Side-chain swaps in a minibinder against a short-chain dehydrogenase

The target, a short-chain dehydrogenase sequence from Gammaproteobacteria: MTQPSHTAFITGASSGIGAIYAERLAARGYNLILAARREDRLQALADQLQARYAIQASILKADLSEEHGIAAVEQRLQQDPAIDLFINNAGTAKLAGFLASTPREHQAIHTLNTTALLRLSYAALAAFTPRRRGR

The starting binder, 89 residues long: EEEEEYSSDDLFVSLSYFVVGDDDGDIVIYFSITILEDNDNDDGDGFSYYEYNWAVVIDPSNDNEEIIELALEVAEEFVREFAEEARKQ

A model of the two together, with the target as the first chain:
Amino acid sequence: MTQPSHTAFITGASSGIGAIYAERLAARGYNLILAARREDRLQALADQLQARYAIQASILKADLSEEHGIAAVEQRLQQDPAIDLFINNAGTAKLAGFLASTPREHQAIHTLNTTALLRLSYAALAAFTPRRRGR
Amino acid sequence: EEEEEYSSDDLFVSLSYFVVGDDDGDIVIYFSITILEDNDNDDGDGFSYYEYNWAVVIDPSNDNEEIIELALEVAEEFVREFAEEARKQ
């Protein structure tokens, strides 16, 4: 009668919105995979959540501004069938001095950030969909 | 599709989200928080613009209503923390 545990994969997990998700999901009993650029901050967060809650947390160093960082997250989504929730917290755009940047600069930053959002959400749906259809 | 706005003397905050589902029960929720911070820094712009976008992708093994409620709580907490940090500056 053991129920399957849930596993959430969270990008941008070391601060801000991602860190809030990490704590709230850990409190709800989710095991975690935490991805961000700063491996040391990820490990500290993972250790903290495991010490505080009865869950397991692992880390993945990934820089989502880089192709190989996006690919690493895509690969983990494809390879780990335990993942059943994905928090795709791709890139934050801070455009200080809105008129100090050109429209093309704004467009370029926006395109870069939304590309990671689109690709990784697609990869998660693709990974989840075959498992559901096989049930 | 839903939208909330928050404003104060120096901040305007917009939170929007929309849910996309399919016949198989897949759910993707797209969130956007836009913050305009009005400041008297006169380097010629007068505003700081922040945009936070994320998605939550939910396998049907989860309780969708519970995850949606959690996502809204996270967004609210983030906006509250942002507003508190802005007041300290």

In the starting model, the binder's third strand paired with the target's backbone at D84, F86, N88, A93 and L95. Its helix lay across the target's I20, Y21, R24 and R28, while its second strand reached the target's L125 and T129. Every structure and binding outcome here is a computer prediction, and none was measured. Each variant was compared with the parent, the best design up to that point.

1. The first variant swapped A to V at position 71 and E to H at position 81, both in the binder's helix. A71 had rested against the target's Y21, and E81 had grazed its I20. The variant was predicted to bind less strongly. V71 added a backbone hydrogen bond to Y21, but H81 had no steady contact, and the binder's E73 lost its salt bridges to the target's R24 and R28. The branched valine may have nudged the helix.

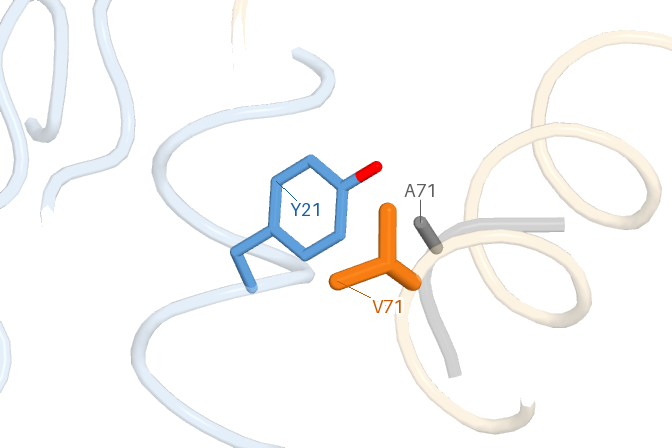
A to V at position 71 beside Y21, with the old side chain gray, the new one orange and the target blue. Throughout, dashed lines are the polar contacts of just the one model drawn; the text follows the consensus of the predictions, so the two can differ.

2. The swaps were D to E at loop position 59 and V to E at helix position 74. D59 had touched the target's D84 and F128, and V74 its I20 and Y21. Predicted engagement with the target faded sharply, and the model could not place the binder reliably. Burying a charge against that hydrophobic patch at 74 was a plausible cause, though the swaps were not separated.

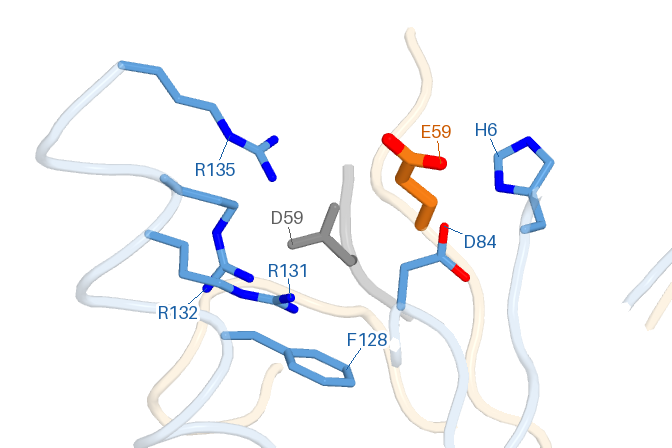
D to E at position 59, laid onto the parent's pose, near the target's D84 and F128.

3. This variant combined E to L at position 51, D to S at position 59 and S to D at position 61. E51 had paired its backbone with the target's A93, while D59 and S61 had hydrogen-bonded to the target's D84. Predicted binding stayed about level. S59 kept its backbone bond, but L51 lost the pairing and D61 only brushed the target. The swaps could have been individually harmless or offset one another.

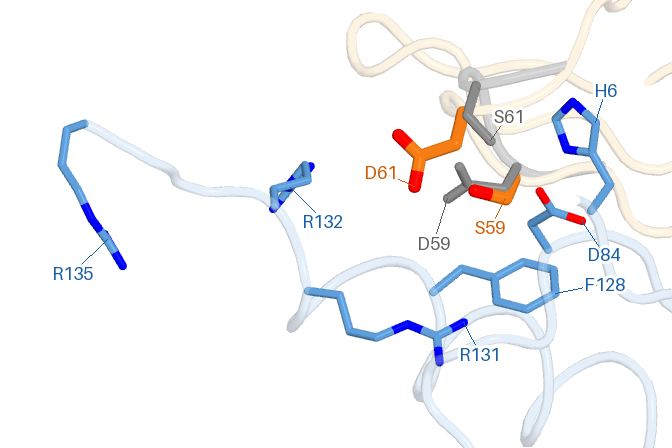
D to S at position 59 and S to D at position 61, with the target's H6, D84 and F128.

4. Next came D to E at position 24, F to Y at position 47 and A to K at position 71. D24 had grazed the target's R133, F47 had grazed its G97 and F98, and A71 had sat on its Y21. Predicted affinity turned out far lower, with no dependable pose. Lysine was the likeliest culprit, since it put a long, charged chain where a methyl group had fitted.

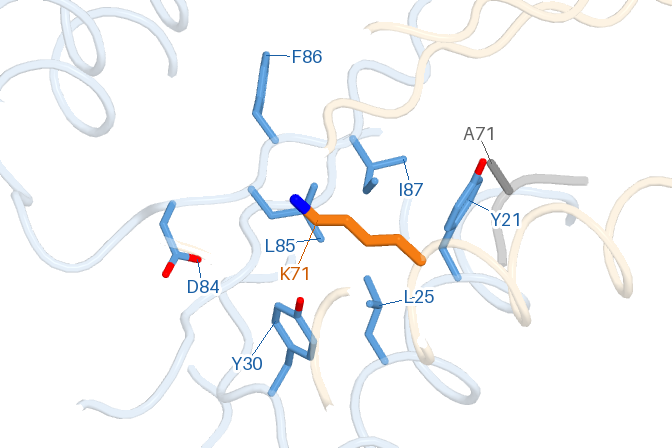
A to K at position 71, laid onto the parent's pose, among the target's Y21, L25, L85 and I87.

5. Two loop swaps returned as a pair: D to S at position 59 and S to D at position 61, where both old residues had bonded to the target's D84. The variant gained predicted affinity and became the parent. S59 retained the contacts with the target's D84 and F128, D61 made little contact, and the binder's N62 gained a hydrogen bond to D84. Taking an acid out of direct contact with D84 may have eased repulsion. By comparison, the leucine at 51 had apparently cancelled this gain in variant 3.

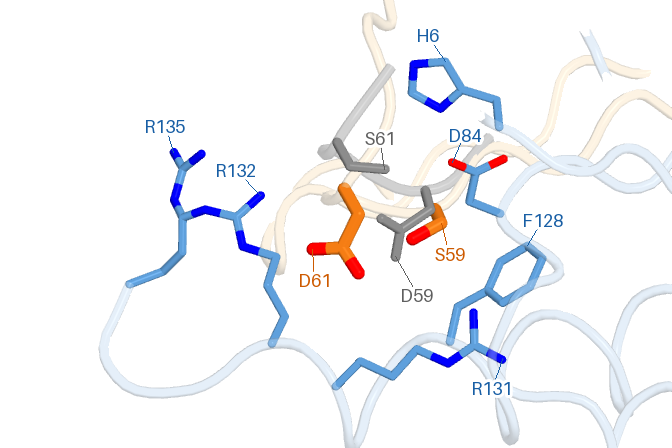
D to S at position 59 and S to D at position 61, near the target's D84 and F128.

6. The strands received Y to M at position 30, F to M at position 47 and V to I at position 57. The binder's Y30 had touched the target's L117, F47 had skimmed its G97 and F98, and V57 had nestled among its F86, S121, A124, L125 and F128. The variant was predicted to bind about as strongly. M30 and I57 kept the same partners, as might be expected of similarly hydrophobic replacements, and M47 added a backbone bond to F98.

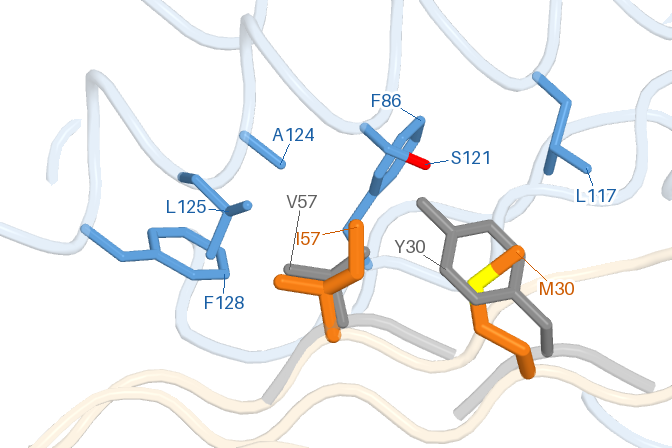
V to I at position 57 and Y to M at position 30, with the target's F86, L117, L125 and F128.

7. The swaps were N to L at position 62 and A to L at position 71. N62 had hydrogen-bonded to the target's Y30 and D84, and A71 had touched its Y21. Modelled engagement fell steeply. L62 lay against the target's H6, Y30, D84 and L85, and L71 stayed on Y21, but the binder's E73 and E77 lost contacts with the target's R24 and I20, respectively. Crowding at 71 would fit variants 1 and 4, although the lost hydrogen bonds at 62 could also have mattered.

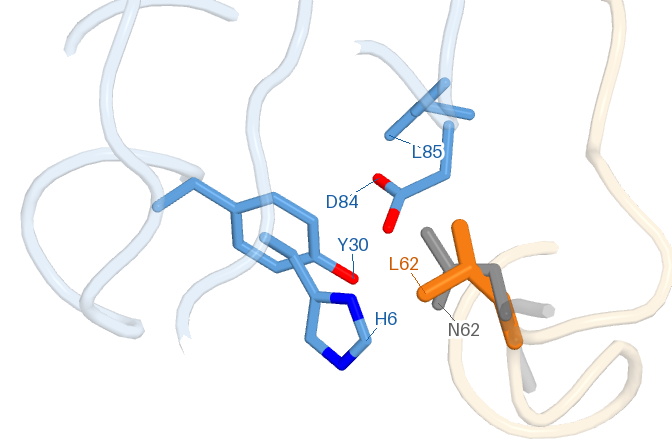
N to L at position 62, with the target's H6, Y30, D84 and L85.

8. This variant swapped G to R at position 25 and A to K at position 55. G25 had no steady contact, while A55 had paired its backbone with the target's N88. Predicted binding went down. R25 found no partner, and K55 kept the pairing and reached the target's L117. Elsewhere, the binder's contacts with the target's A93, R28 and Y21 thinned. Lysine may have suited its leucine neighbor poorly, or losing glycine may have strained the binder.

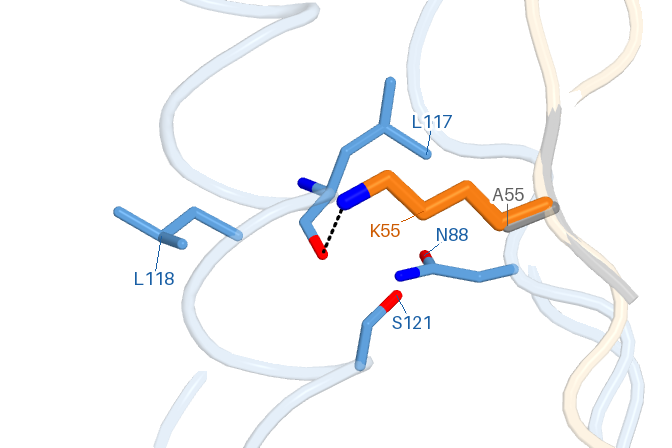
A to K at position 55, near the target's N88, L117, L118 and S121.

9. The swaps were L to I at position 11, D to N at position 26 and A to S at position 71. L11 had no lasting target contact, D26 had leaned on the target's L125, and A71 on its Y21. Predicted affinity came out higher, and all three were carried forward. I11 stayed clear of the target, while N26 hydrogen-bonded to the target's T129 and S71 to Y21. Serine plausibly offered a polar partner without much bulk, and neutral asparagine may have sat more comfortably beside L125, but neither was tested alone.

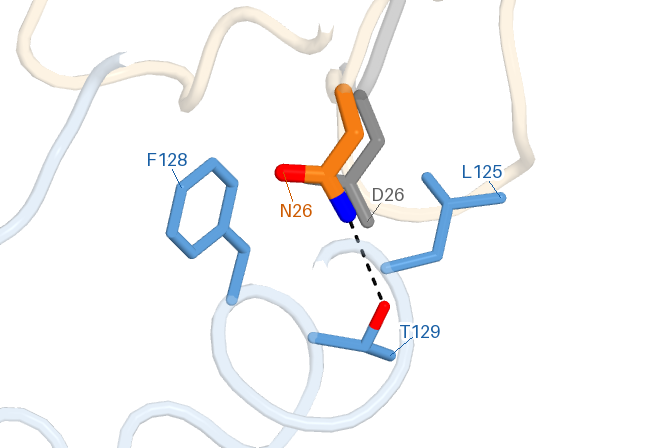
D to N at position 26, with the target's L125, F128 and T129.

10. The helix received E to A at position 66, I to T at position 67 and V to E at position 74. E66 had formed a salt bridge with the target's R28, I67 had touched its L85, and V74 its I20 and Y21. The variant lost much of its predicted affinity, and its pose became uncertain. Glutamate at 74, shared with variant 2, was again suspect, though removing a salt bridge and a hydrophobic side chain could have contributed.

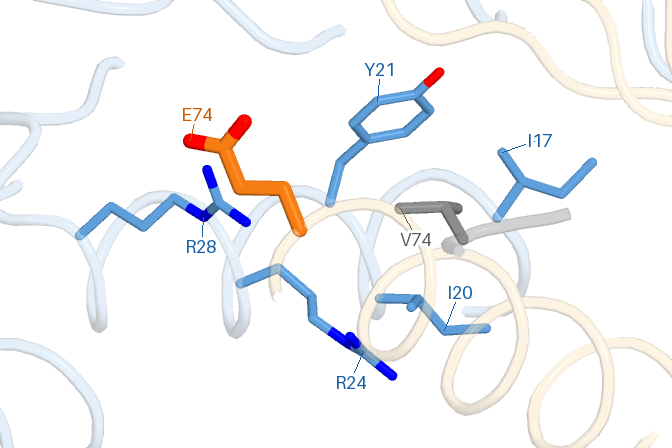
V to E at position 74, laid onto the parent's pose, near the target's I17, I20, Y21 and R24.

11. Here the swaps were Y to F at position 30, F to Y at position 47 and D to N at position 61. The binder's Y30 had touched the target's L117, F47 its F98, and D61 had brushed its H6, D84 and R133. The variant was expected to bind about as strongly as the parent. F30 stayed on L117, Y47 lost steady contact and N61 settled against D84. The hydroxyl at 30 seemed dispensable.

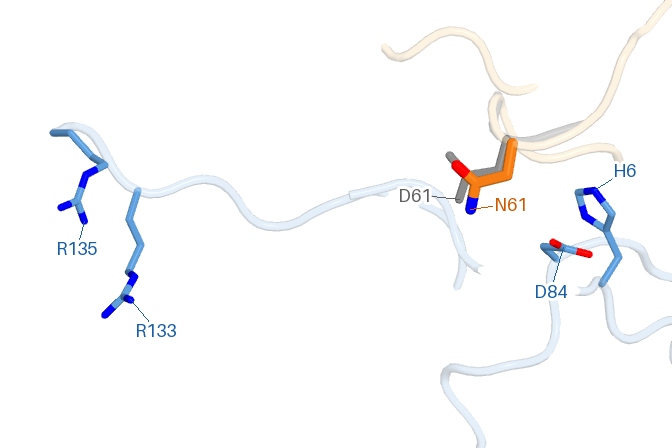
D to N at position 61, near the target's H6, D84, R133 and R135.

12. F to Y at position 47 and D to N at position 61 were joined by N to I at position 62. F47 had touched the target's F98, D61 had grazed its D84, and N62 had bonded to its Y30 and D84. Computed engagement remained steady. Y47 made only glancing contacts, N61 hydrogen-bonded to D84, and I62 lay against the target's H6, Y30, D84 and L85. Hydrophobic contact could apparently stand in for the hydrogen bonds at 62, which pointed toward position 71 as the trouble in variant 7.

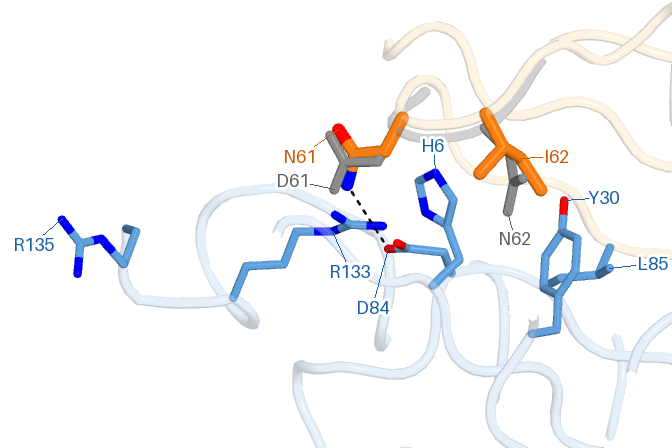
N to I at position 62 and D to N at position 61, with the target's H6, Y30, D84 and L85.

13. The swaps were V to Q at position 57, E to D at position 77 and E to M at position 81. V57 had filled the pocket by the target's F86, L125 and F128. E77 had touched the target's I20 and R24, and E81 had grazed I20. Predicted binding dropped. D77 kept its contacts and M81 rested on I20. Q57 hydrogen-bonded to the target's S121 but lost L125 and F128, probably a poor trade in a pocket that had accepted valine and isoleucine.

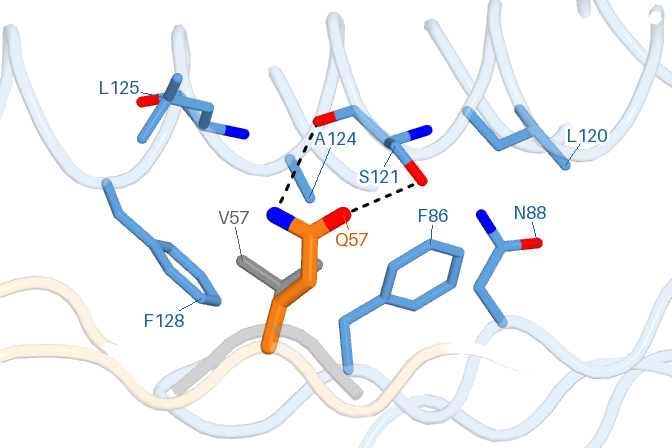
V to Q at position 57, among the target's F86, S121, A124, L125 and F128.

14. This variant combined F to Y at position 47, S to K at position 59 and D to P at position 61. F47 had touched the target's F98, S59 its D84 and F128, and D61 had skimmed D84. Modelled affinity was essentially unchanged. Y47 and P61 had no steady partners, while K59 kept the backbone pairing with D84 and the contact with F128. Position 59 seemed to have room for a long side chain, so size alone was unlikely to explain variant 2.

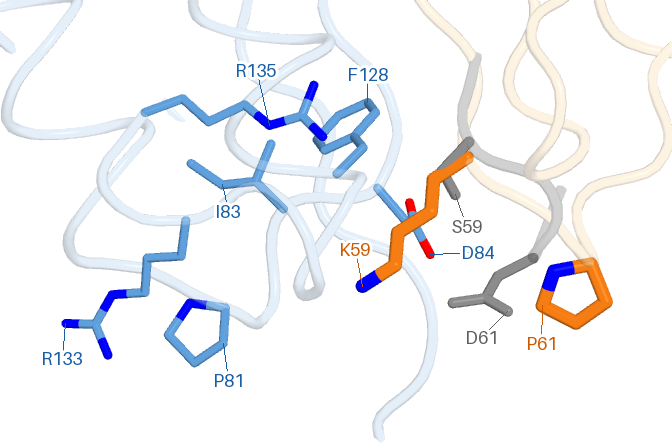
S to K at position 59 and D to P at position 61, near the target's D84, F128 and R133.

15. The swaps were N to I at position 62 and I to E at position 68. N62 had hydrogen-bonded to the target's Y30 and D84, while I68, in the helix, had no regular partner. The variant gained predicted affinity and became the parent. I62 fitted against the target's H6, Y30, D84 and L85, and the binder's V74 also reached the target's I17. E68 stayed off the interface, where a charge may have suited the helix surface. Since I62 had brought no net gain in variant 12, it could not take sole credit.

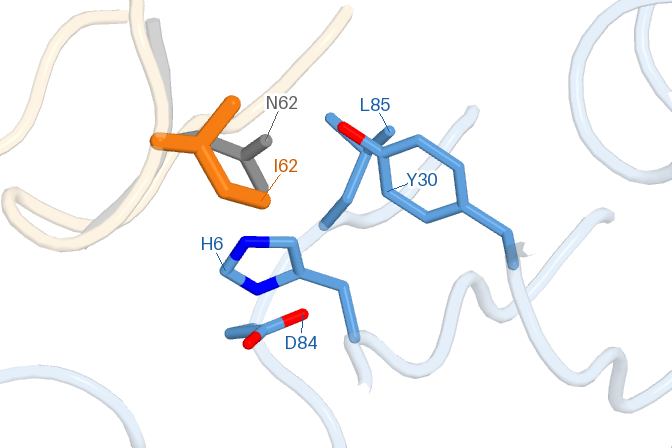
N to I at position 62, beside the target's H6, Y30, D84 and L85.

16. Next were V to A at position 13, D to E at position 23 and E to Q at position 51. V13 had no steady contact, D23 had brushed the target's R133, and E51 had paired with its A93. The variant was predicted to bind about equally well. A13 and E23 had no lasting contacts, and Q51 lost the pairing. That bond thus seemed expendable, and its loss alone did not explain leucine's apparent cost in variant 3.

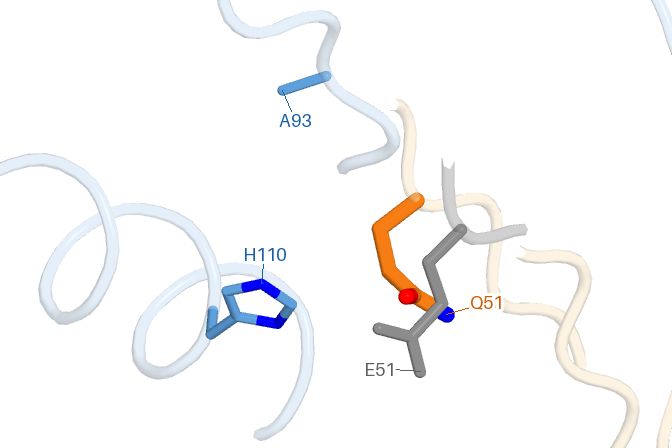
E to Q at position 51, near the target's A93 and H110.

17. Two loops received E to V at position 3 and N to P at position 41. Neither old residue had touched the target consistently. Predicted engagement held steady. The replacements also stayed off the interface, which presumably explained the lack of effect.

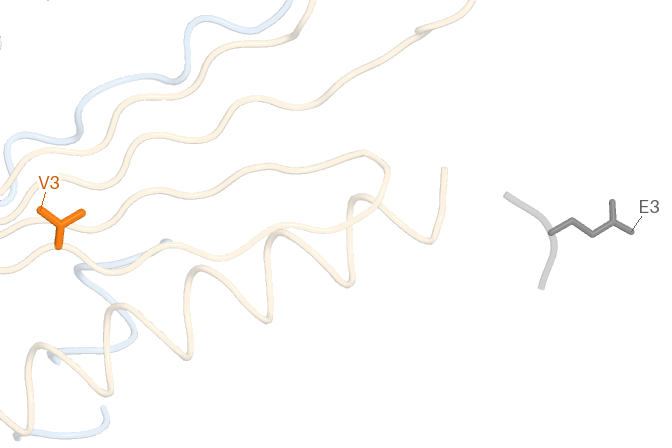
E to V at position 3, with the parent laid onto the new pose and no target residue close enough to draw.

18. The swaps were D to E at position 23 and N to A at position 64. D23 had grazed the target's R133, and N64 had no regular partner. Predicted binding stayed put. Neither new side chain held onto the target, and a backbone bond gained between the binder's F47 and the target's F98 made no evident difference.

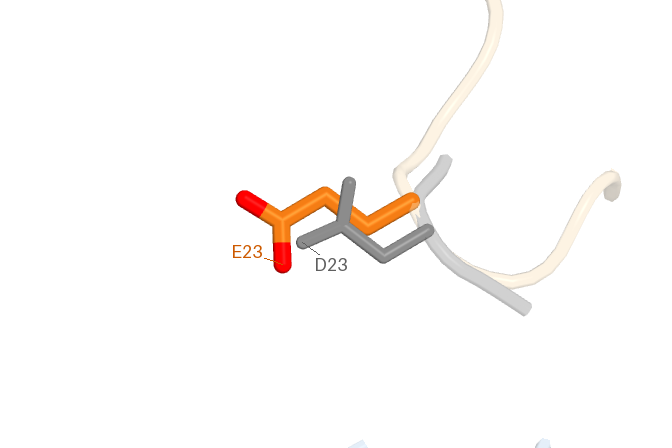
D to E at position 23, with no target residue close enough to draw.

19. This variant swapped F to M at position 31 and E to Q at position 51. F31 had skimmed the target's Y21, and E51 had paired with its A93. Computed affinity turned out about the same. M31 had no steady contact, while Q51 kept the pairing this time. As in variant 16, the charge at 51 appeared unnecessary.

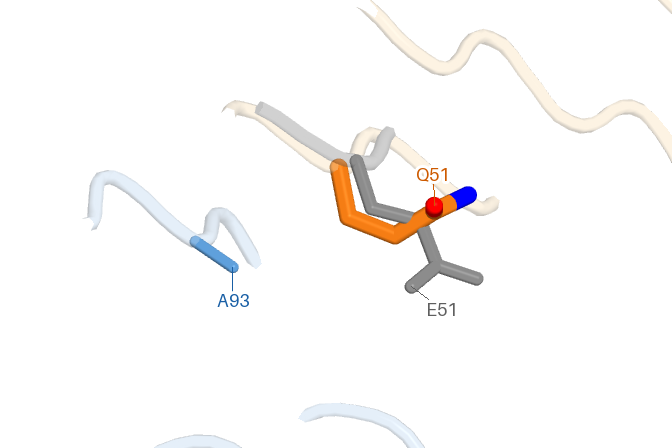
E to Q at position 51, beside the target's A93.

The best design was variant 15, which also carried the swaps from variants 5 and 9. It had a confidently modelled interface and was predicted to bind far better than the start.

Its sequence: EEEEEYSSDDIFVSLSYFVVGDDDGNIVIYFSITILEDNDNDDGDGFSYYEYNWAVVISPDIDNEEIEELSLEVAEEFVREFAEEARKQ

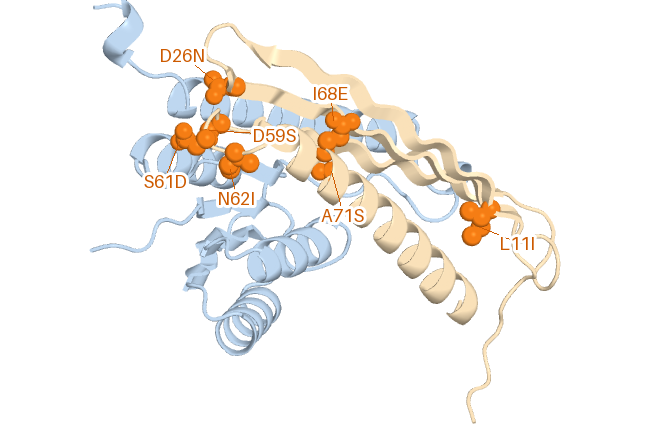
The final complex, with the target pale blue, the binder pale orange and the side chains that differ from the start as orange spheres.

For this target, the predictions favored a strand paired along D84 to A93, with a helix covering the patch around Y21. On the binder's strand, Y52 and W54 lay against the target's I17 throughout the start-to-finish comparison, as did V56 and I58 against its I87 and L85, though none of the four was varied. Position 57 suited valine or isoleucine in the pocket by the target's F86, L125 and F128. In the helix, the models favored a small residue at 71, with serine able to bond to the target's Y21, and a hydrophobic one at 74. The binder's E66, E73 and E77 complemented the target's R24 and R28.

Around the edges, the favored combination had asparagine at 26 by the target's T129, a non-acidic residue at 59 by its D84, and isoleucine at 62 by its Y30 and L85. Positions 47 and 61 were forgiving. The predictions argued against bulk at 71, glutamate at 74, glutamine at 57, lysine at 55 and leucine at 51, with the caution that all but the last were judged only in combination with other swaps.